# Antibody Fv variants against a halobacterial winged helix protein

The target is a winged helix DNA-binding domain-containing protein from Halobacteria.

Target sequence: MVTDPREAVADLPPSAKLVFVVLENHERLTQAAIAEETLLPQRTVRYALEELREADVLHEELNIMDARQRFYSLSADEPDDDDPPVGLASESPASAR

Starting Fv, numbered sequentially along each chain: VH: EVQLVQSGAEVKKPGSSVKVSCKASGYTFAKYFISWVRQAPGQGLEWMGEIVALLDLRYYAQKFQGRVTITADESTSTAYMELSSLRSEDTAVYYCARRDVGLPTVLDYWGQGTLVTVSS VL: NFMLTQPHSVSESPGKTVTISCTRSSGSIGDNLVQWYQQRPGSAPTTVIYRDSDRPSGVPDRFSGSIDSSSNSASLTISGLKTEDEADYYCQSIDNEAEYRVFGGGTKLTVL

All structures and binding outcomes here are computed, and none has been measured.

## Heavy CDR3 and CDR2

Trial 1 makes heavy G102F, replacing a glycine that grazes target H26 and E37. The substitution is predicted to be strongly detrimental, and the starting Fv remains the working design. The variant cannot be placed reliably on the target. This site may lack room for a ring, or need a backbone conformation that favors glycine.

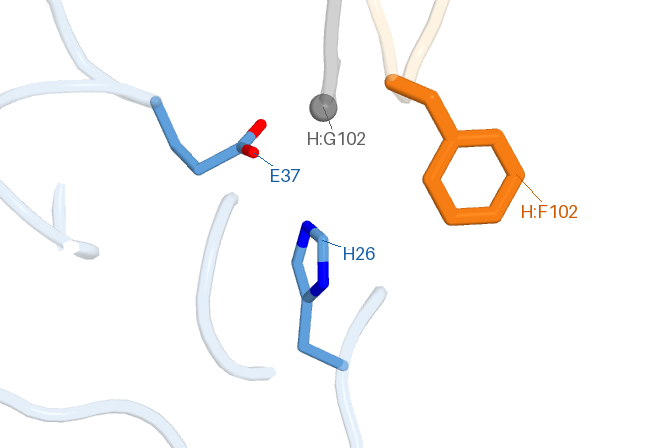
Heavy G102F beside target H26 and E37, with the old residue gray, the new one orange and the target's residues blue. Throughout, dashed lines are the polar contacts of just the one model drawn; the description keeps to bonds found in a majority of the models.

Trial 2 tests heavy P104G, where the proline rests against target E37 and L39. Following this substitution, the modelled complex shows impaired binding, and the proline is retained. No dependable binding orientation emerges. In this background, losing the ring's contact surface and rigidity may go uncompensated.

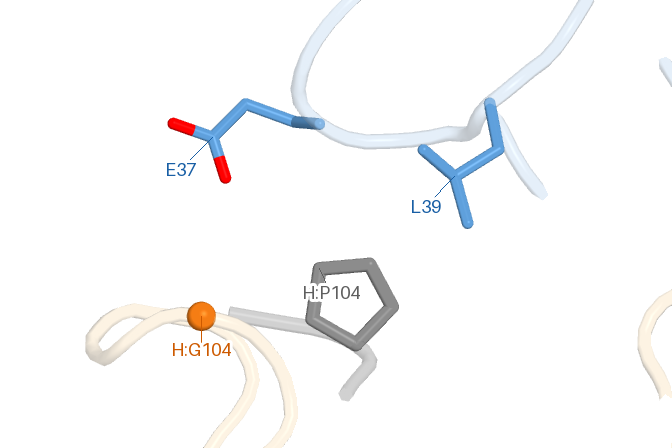
Heavy P104G overlaid on the earlier pose, with target E37 and L39.

Trial 3 introduces heavy L54Y at a leucine lying against target R6, F20, V21 and E24. When tyrosine is introduced, the predicted complex is much weaker, so the variant is dropped. Its contacts are uncertain, but a long, rigid phenol may fit poorly among these side chains.

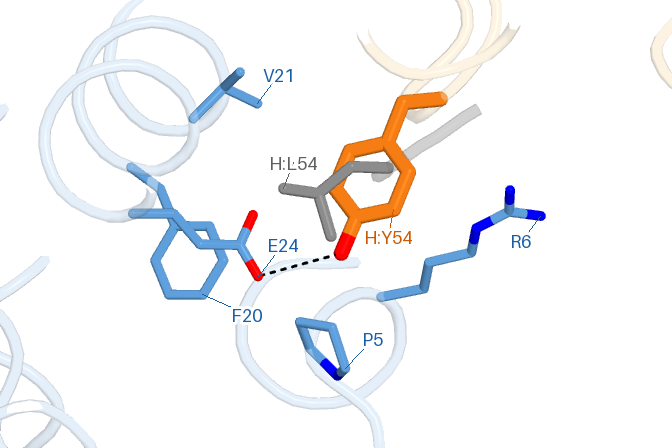
Heavy L54Y with target R6, F20, V21 and E24.

## Light-chain loops and the heavy-chain surface

Trial 4 makes light Y100Q in CDR3, where the tyrosine has no persistent target contact. Compared with the working design, the variant shows a predicted gain in affinity and is carried forward. The glutamine brushes target L39 and the binder shifts. Heavy W47 now meets target L39 and heavy L55 meets target V21, while heavy L54 leaves target F20 and E24. Heavy K31 also leaves target E24 and nears the like-charged target R6. The benefit may come from a smaller side chain letting the Fv resettle.

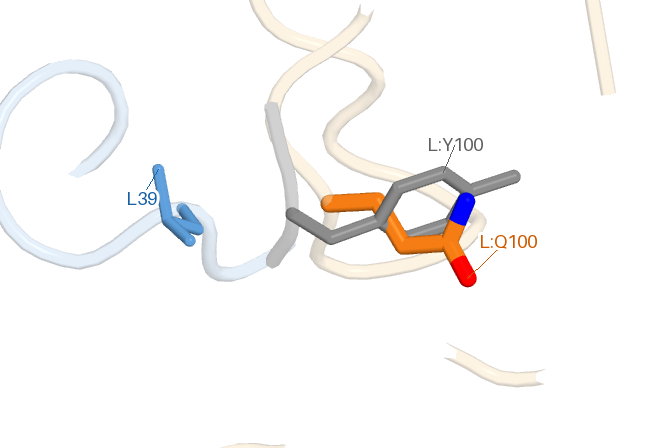
Light Y100Q near target L39, with the previous binder overlaid on the new pose.

Trial 5 combines heavy V52I + light R51E. The valine contacts target V21, while the arginine has no consistent partner on the target. This binder is expected to bind far less avidly than the working design, and neither substitution is kept. No reliable complex is obtained, and the effect of a larger β-branched residue cannot be separated from that of the charge reversal.

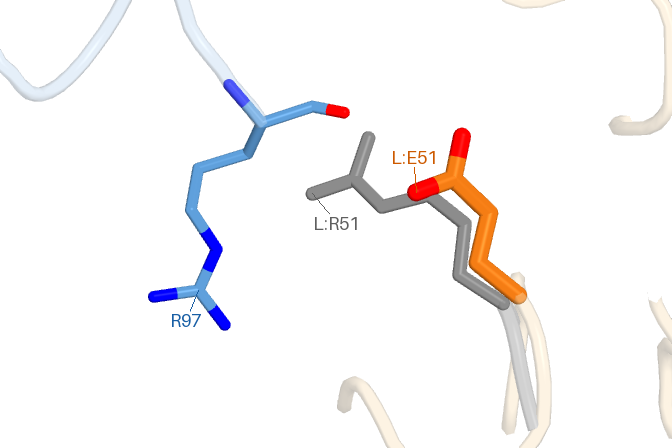
Light R51E overlaid on the earlier pose, with target R97.

Trial 6 pairs heavy V52D + heavy P104L, changing the valine on target V21 and the proline now against target H26 and E37. The computed verdict is strongly detrimental, and the pair is discarded. The binding geometry is unresolved. Burying a carboxylate against a nonpolar surface is probably costly, and leucine may reshape CDR3, but neither effect is isolated.

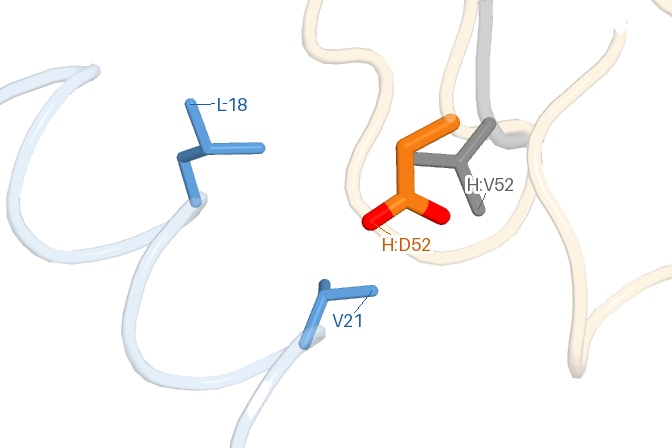
Heavy V52D overlaid on the earlier pose, with target L18 and V21.

Trial 7 tests heavy V101I. This valine touches target V21 and N25 in the starting Fv but has no lasting contact in the working design. Following the substitution, predicted binding is severely impaired, so valine stays. The variant has no well-defined placement, and the contacts do not explain why one extra methylene costs so much.

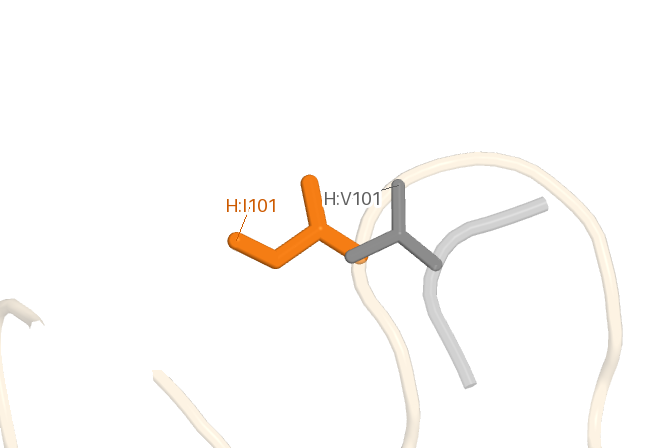
Heavy V101I, with no target residue close enough to draw.

Trial 8 makes heavy K31H + light R51D. The CDR1 lysine sits near target R6 and forms a backbone hydrogen bond with target N25, while the arginine has no stable contact. When both substitutions are introduced, the modelled complex is much weaker, and the working design stands. The Fv adopts a different orientation in which neither new residue holds the target. Any relief of repulsion from target R6 appears outweighed, though either substitution could be responsible.

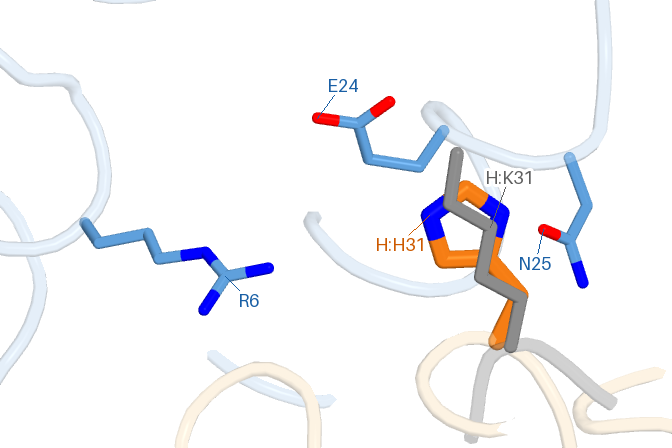
Heavy K31H with target R6, E24 and N25.

## Contacts along target E37 to P41

Trial 9 introduces light E99A, shortening a CDR3 glutamate that lies along target L40 and P41. Relative to the working design, the variant shows a computed loss of affinity and is set aside. Alanine only skims target L39, and the binder shifts. New contacts include a salt bridge from heavy K31 to target E24, but losses include the hydrogen bond from light N96 to the target L39 backbone. The longer side chain probably helps seat light CDR3 on this loop.

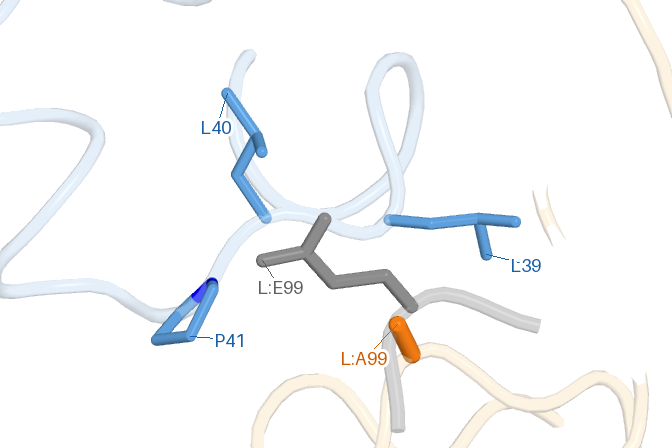
Light E99A with target L39, L40 and P41.

Trial 10 combines heavy R99S + light R101I. Heavy R99 forms a salt bridge with target E37 and hydrogen-bonds to its backbone, while light R101 just reaches target L39. The resulting binder is predicted to bind far less avidly, so both arginines remain. It cannot be positioned with confidence. Serine lacks the charge and reach to replace the interactions with target E37, a plausible cause, although the light-chain substitution may contribute.

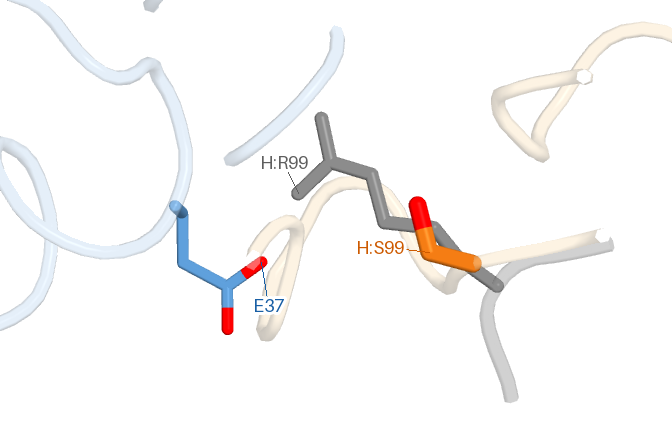
Heavy R99S overlaid on the earlier pose, with target E37.

## Heavy CDR2 and the CDR3 loops

Trial 11 makes heavy L57F, where the leucine contacts target K17 and L18. The modelled effect is beneficial, and this variant becomes the working design. Phenylalanine lies against target P14 and L18. Heavy L55 gains target L18, heavy Y59 hydrogen-bonds to the target T38 backbone, and light R101 settles on target L39. Heavy L54 loses target R6, and light E97 loses target P41. The broad ring likely covers the nonpolar face of the helix better than leucine does.

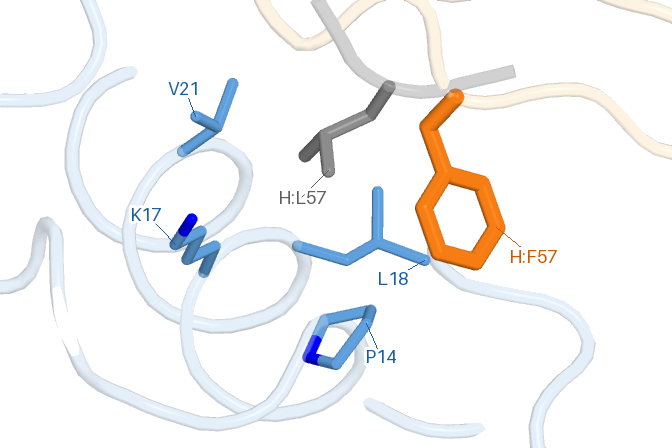
Heavy L57F with target P14, K17, L18 and V21.

Trial 12 tests light N96Y. The asparagine hydrogen-bonds to the backbone of target A35, L39 and L40, and also leans on L40. Following the substitution, the complex shows greatly impaired predicted binding, and asparagine is kept. No trustworthy arrangement is found. A compact amide probably suits the exposed backbone at this helix end in a way that a bulky ring cannot.

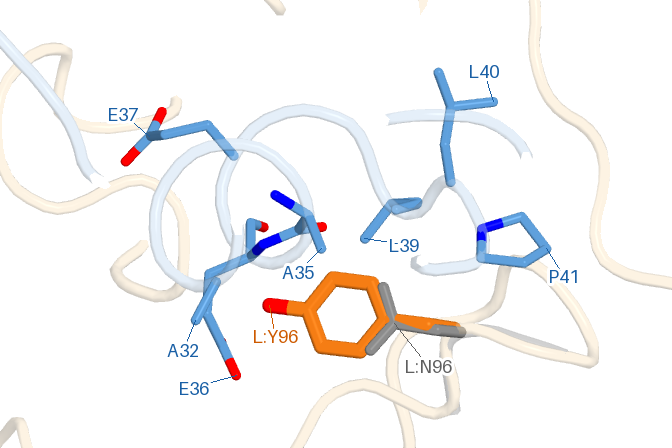
Light N96Y overlaid on the earlier pose, with target A35, L39, L40 and their neighbors.

Trial 13 pairs heavy T105N + light N96R, replacing a threonine against target E36 and the same backbone-binding asparagine. With both introduced, the computed complex is much weaker, and the pair is rejected. Its new contacts cannot be assigned. Arginine, like tyrosine, may be too large for the asparagine's site, but heavy T105N could share the cost.

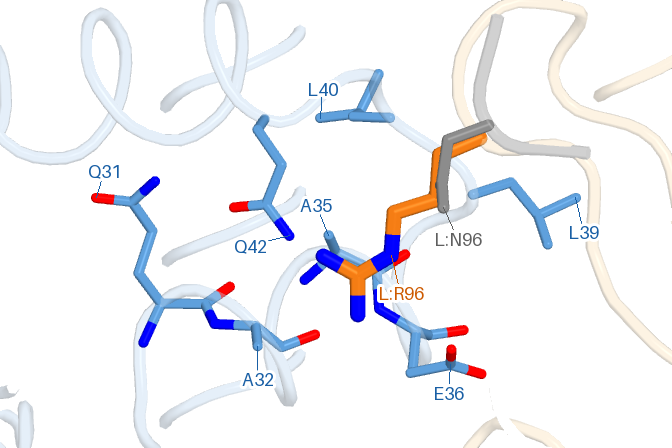
Light N96R overlaid on the earlier pose, with target A35, E36, L39, L40 and their neighbors.

Trial 14 combines heavy L54M + light I94M. The leucine now touches target P5, and the isoleucine sits against target E36 and L39. In comparison to the working design, the variant shows a large predicted loss of affinity and is not retained. Its placement is uncertain. Flexible methionine may fit less snugly than a branched side chain at either site.

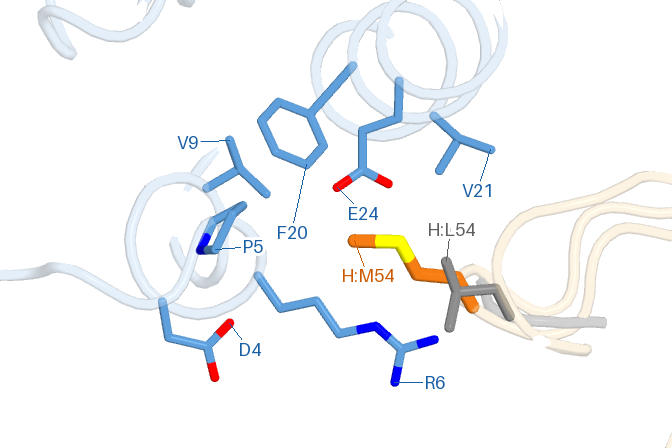
Heavy L54M with target P5, R6, F20, V21 and their neighbors.

Trial 15 makes heavy V52F + heavy P104G. The valine now has only marginal contact with target L18, and the proline rests on target E37. This binder is expected to bind more avidly than the working design, and both substitutions are adopted. Phenylalanine covers target L18 and V21, while glycine forms a backbone hydrogen bond with target E37. As the Fv shifts, heavy Y59 gains target L40 and light N96 presses against target A35. Heavy L55 leaves target V21, and target L39 loses its contacts with light N96 and R101. The ring may fill space along the helix while glycine lets CDR3 adjust. Since heavy P104G alone is unfavorable in trial 2, it may depend on its background or be a cost that the ring outweighs.

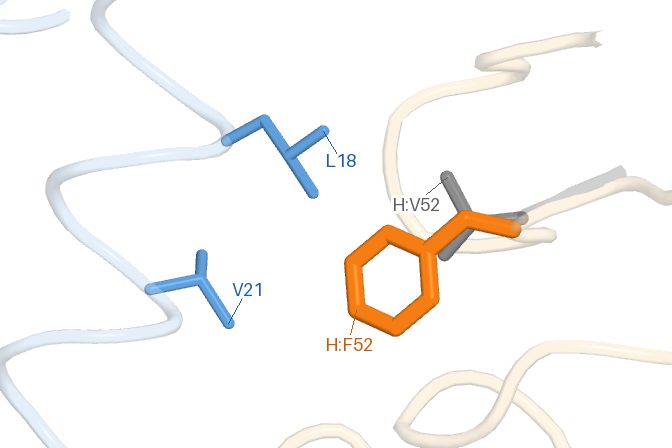
Heavy V52F with target L18 and V21, the previous binder overlaid on the new pose.

## The assembled interface

The best design carries heavy V52F + heavy L57F + heavy P104G + light Y100Q. It is predicted to bind far better than the starting Fv, with a confidently modelled interface.

Final Fv: VH: EVQLVQSGAEVKKPGSSVKVSCKASGYTFAKYFISWVRQAPGQGLEWMGEIFALLDFRYYAQKFQGRVTITADESTSTAYMELSSLRSEDTAVYYCARRDVGLGTVLDYWGQGTLVTVSS VL: NFMLTQPHSVSESPGKTVTISCTRSSGSIGDNLVQWYQQRPGSAPTTVIYRDSDRPSGVPDRFSGSIDSSSNSASLTISGLKTEDEADYYCQSIDNEAEQRVFGGGTKLTVL

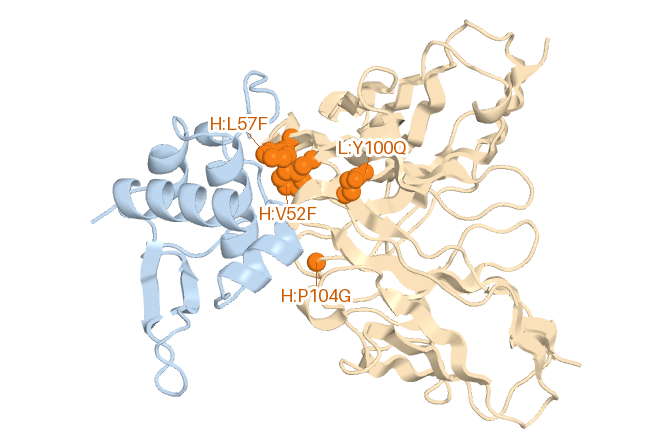
The final complex, with the target pale blue, the binder pale orange and side chains that differ from the start as orange spheres.

The predictions favor a nonpolar, largely aromatic surface over target P14, L18 and V21, supplied by heavy F33, F52, L55 and F57. Heavy W47, heavy Y59 and light I94 extend it around target L39.

Target E36 and E37 suit hydrogen-bonding and basic partners. Light N32 and the light L33 backbone engage the first, while heavy R99, heavy G104 and light R51 engage the second. Light CDR3 is favored with a small amide at 96 for the target backbone, glutamine over tyrosine at 100, and glutamate over alanine at 99. Light E97 and E99 pair with target R43 and R97, respectively.

The predictions disfavor phenylalanine at heavy G102, isoleucine at heavy V101, and tyrosine at heavy L54 or light N96. Acidic residues at heavy 52 or light 51, loss of heavy R99, and methionine at heavy 54 or light 94 also appear best avoided, though that evidence comes only from paired substitutions.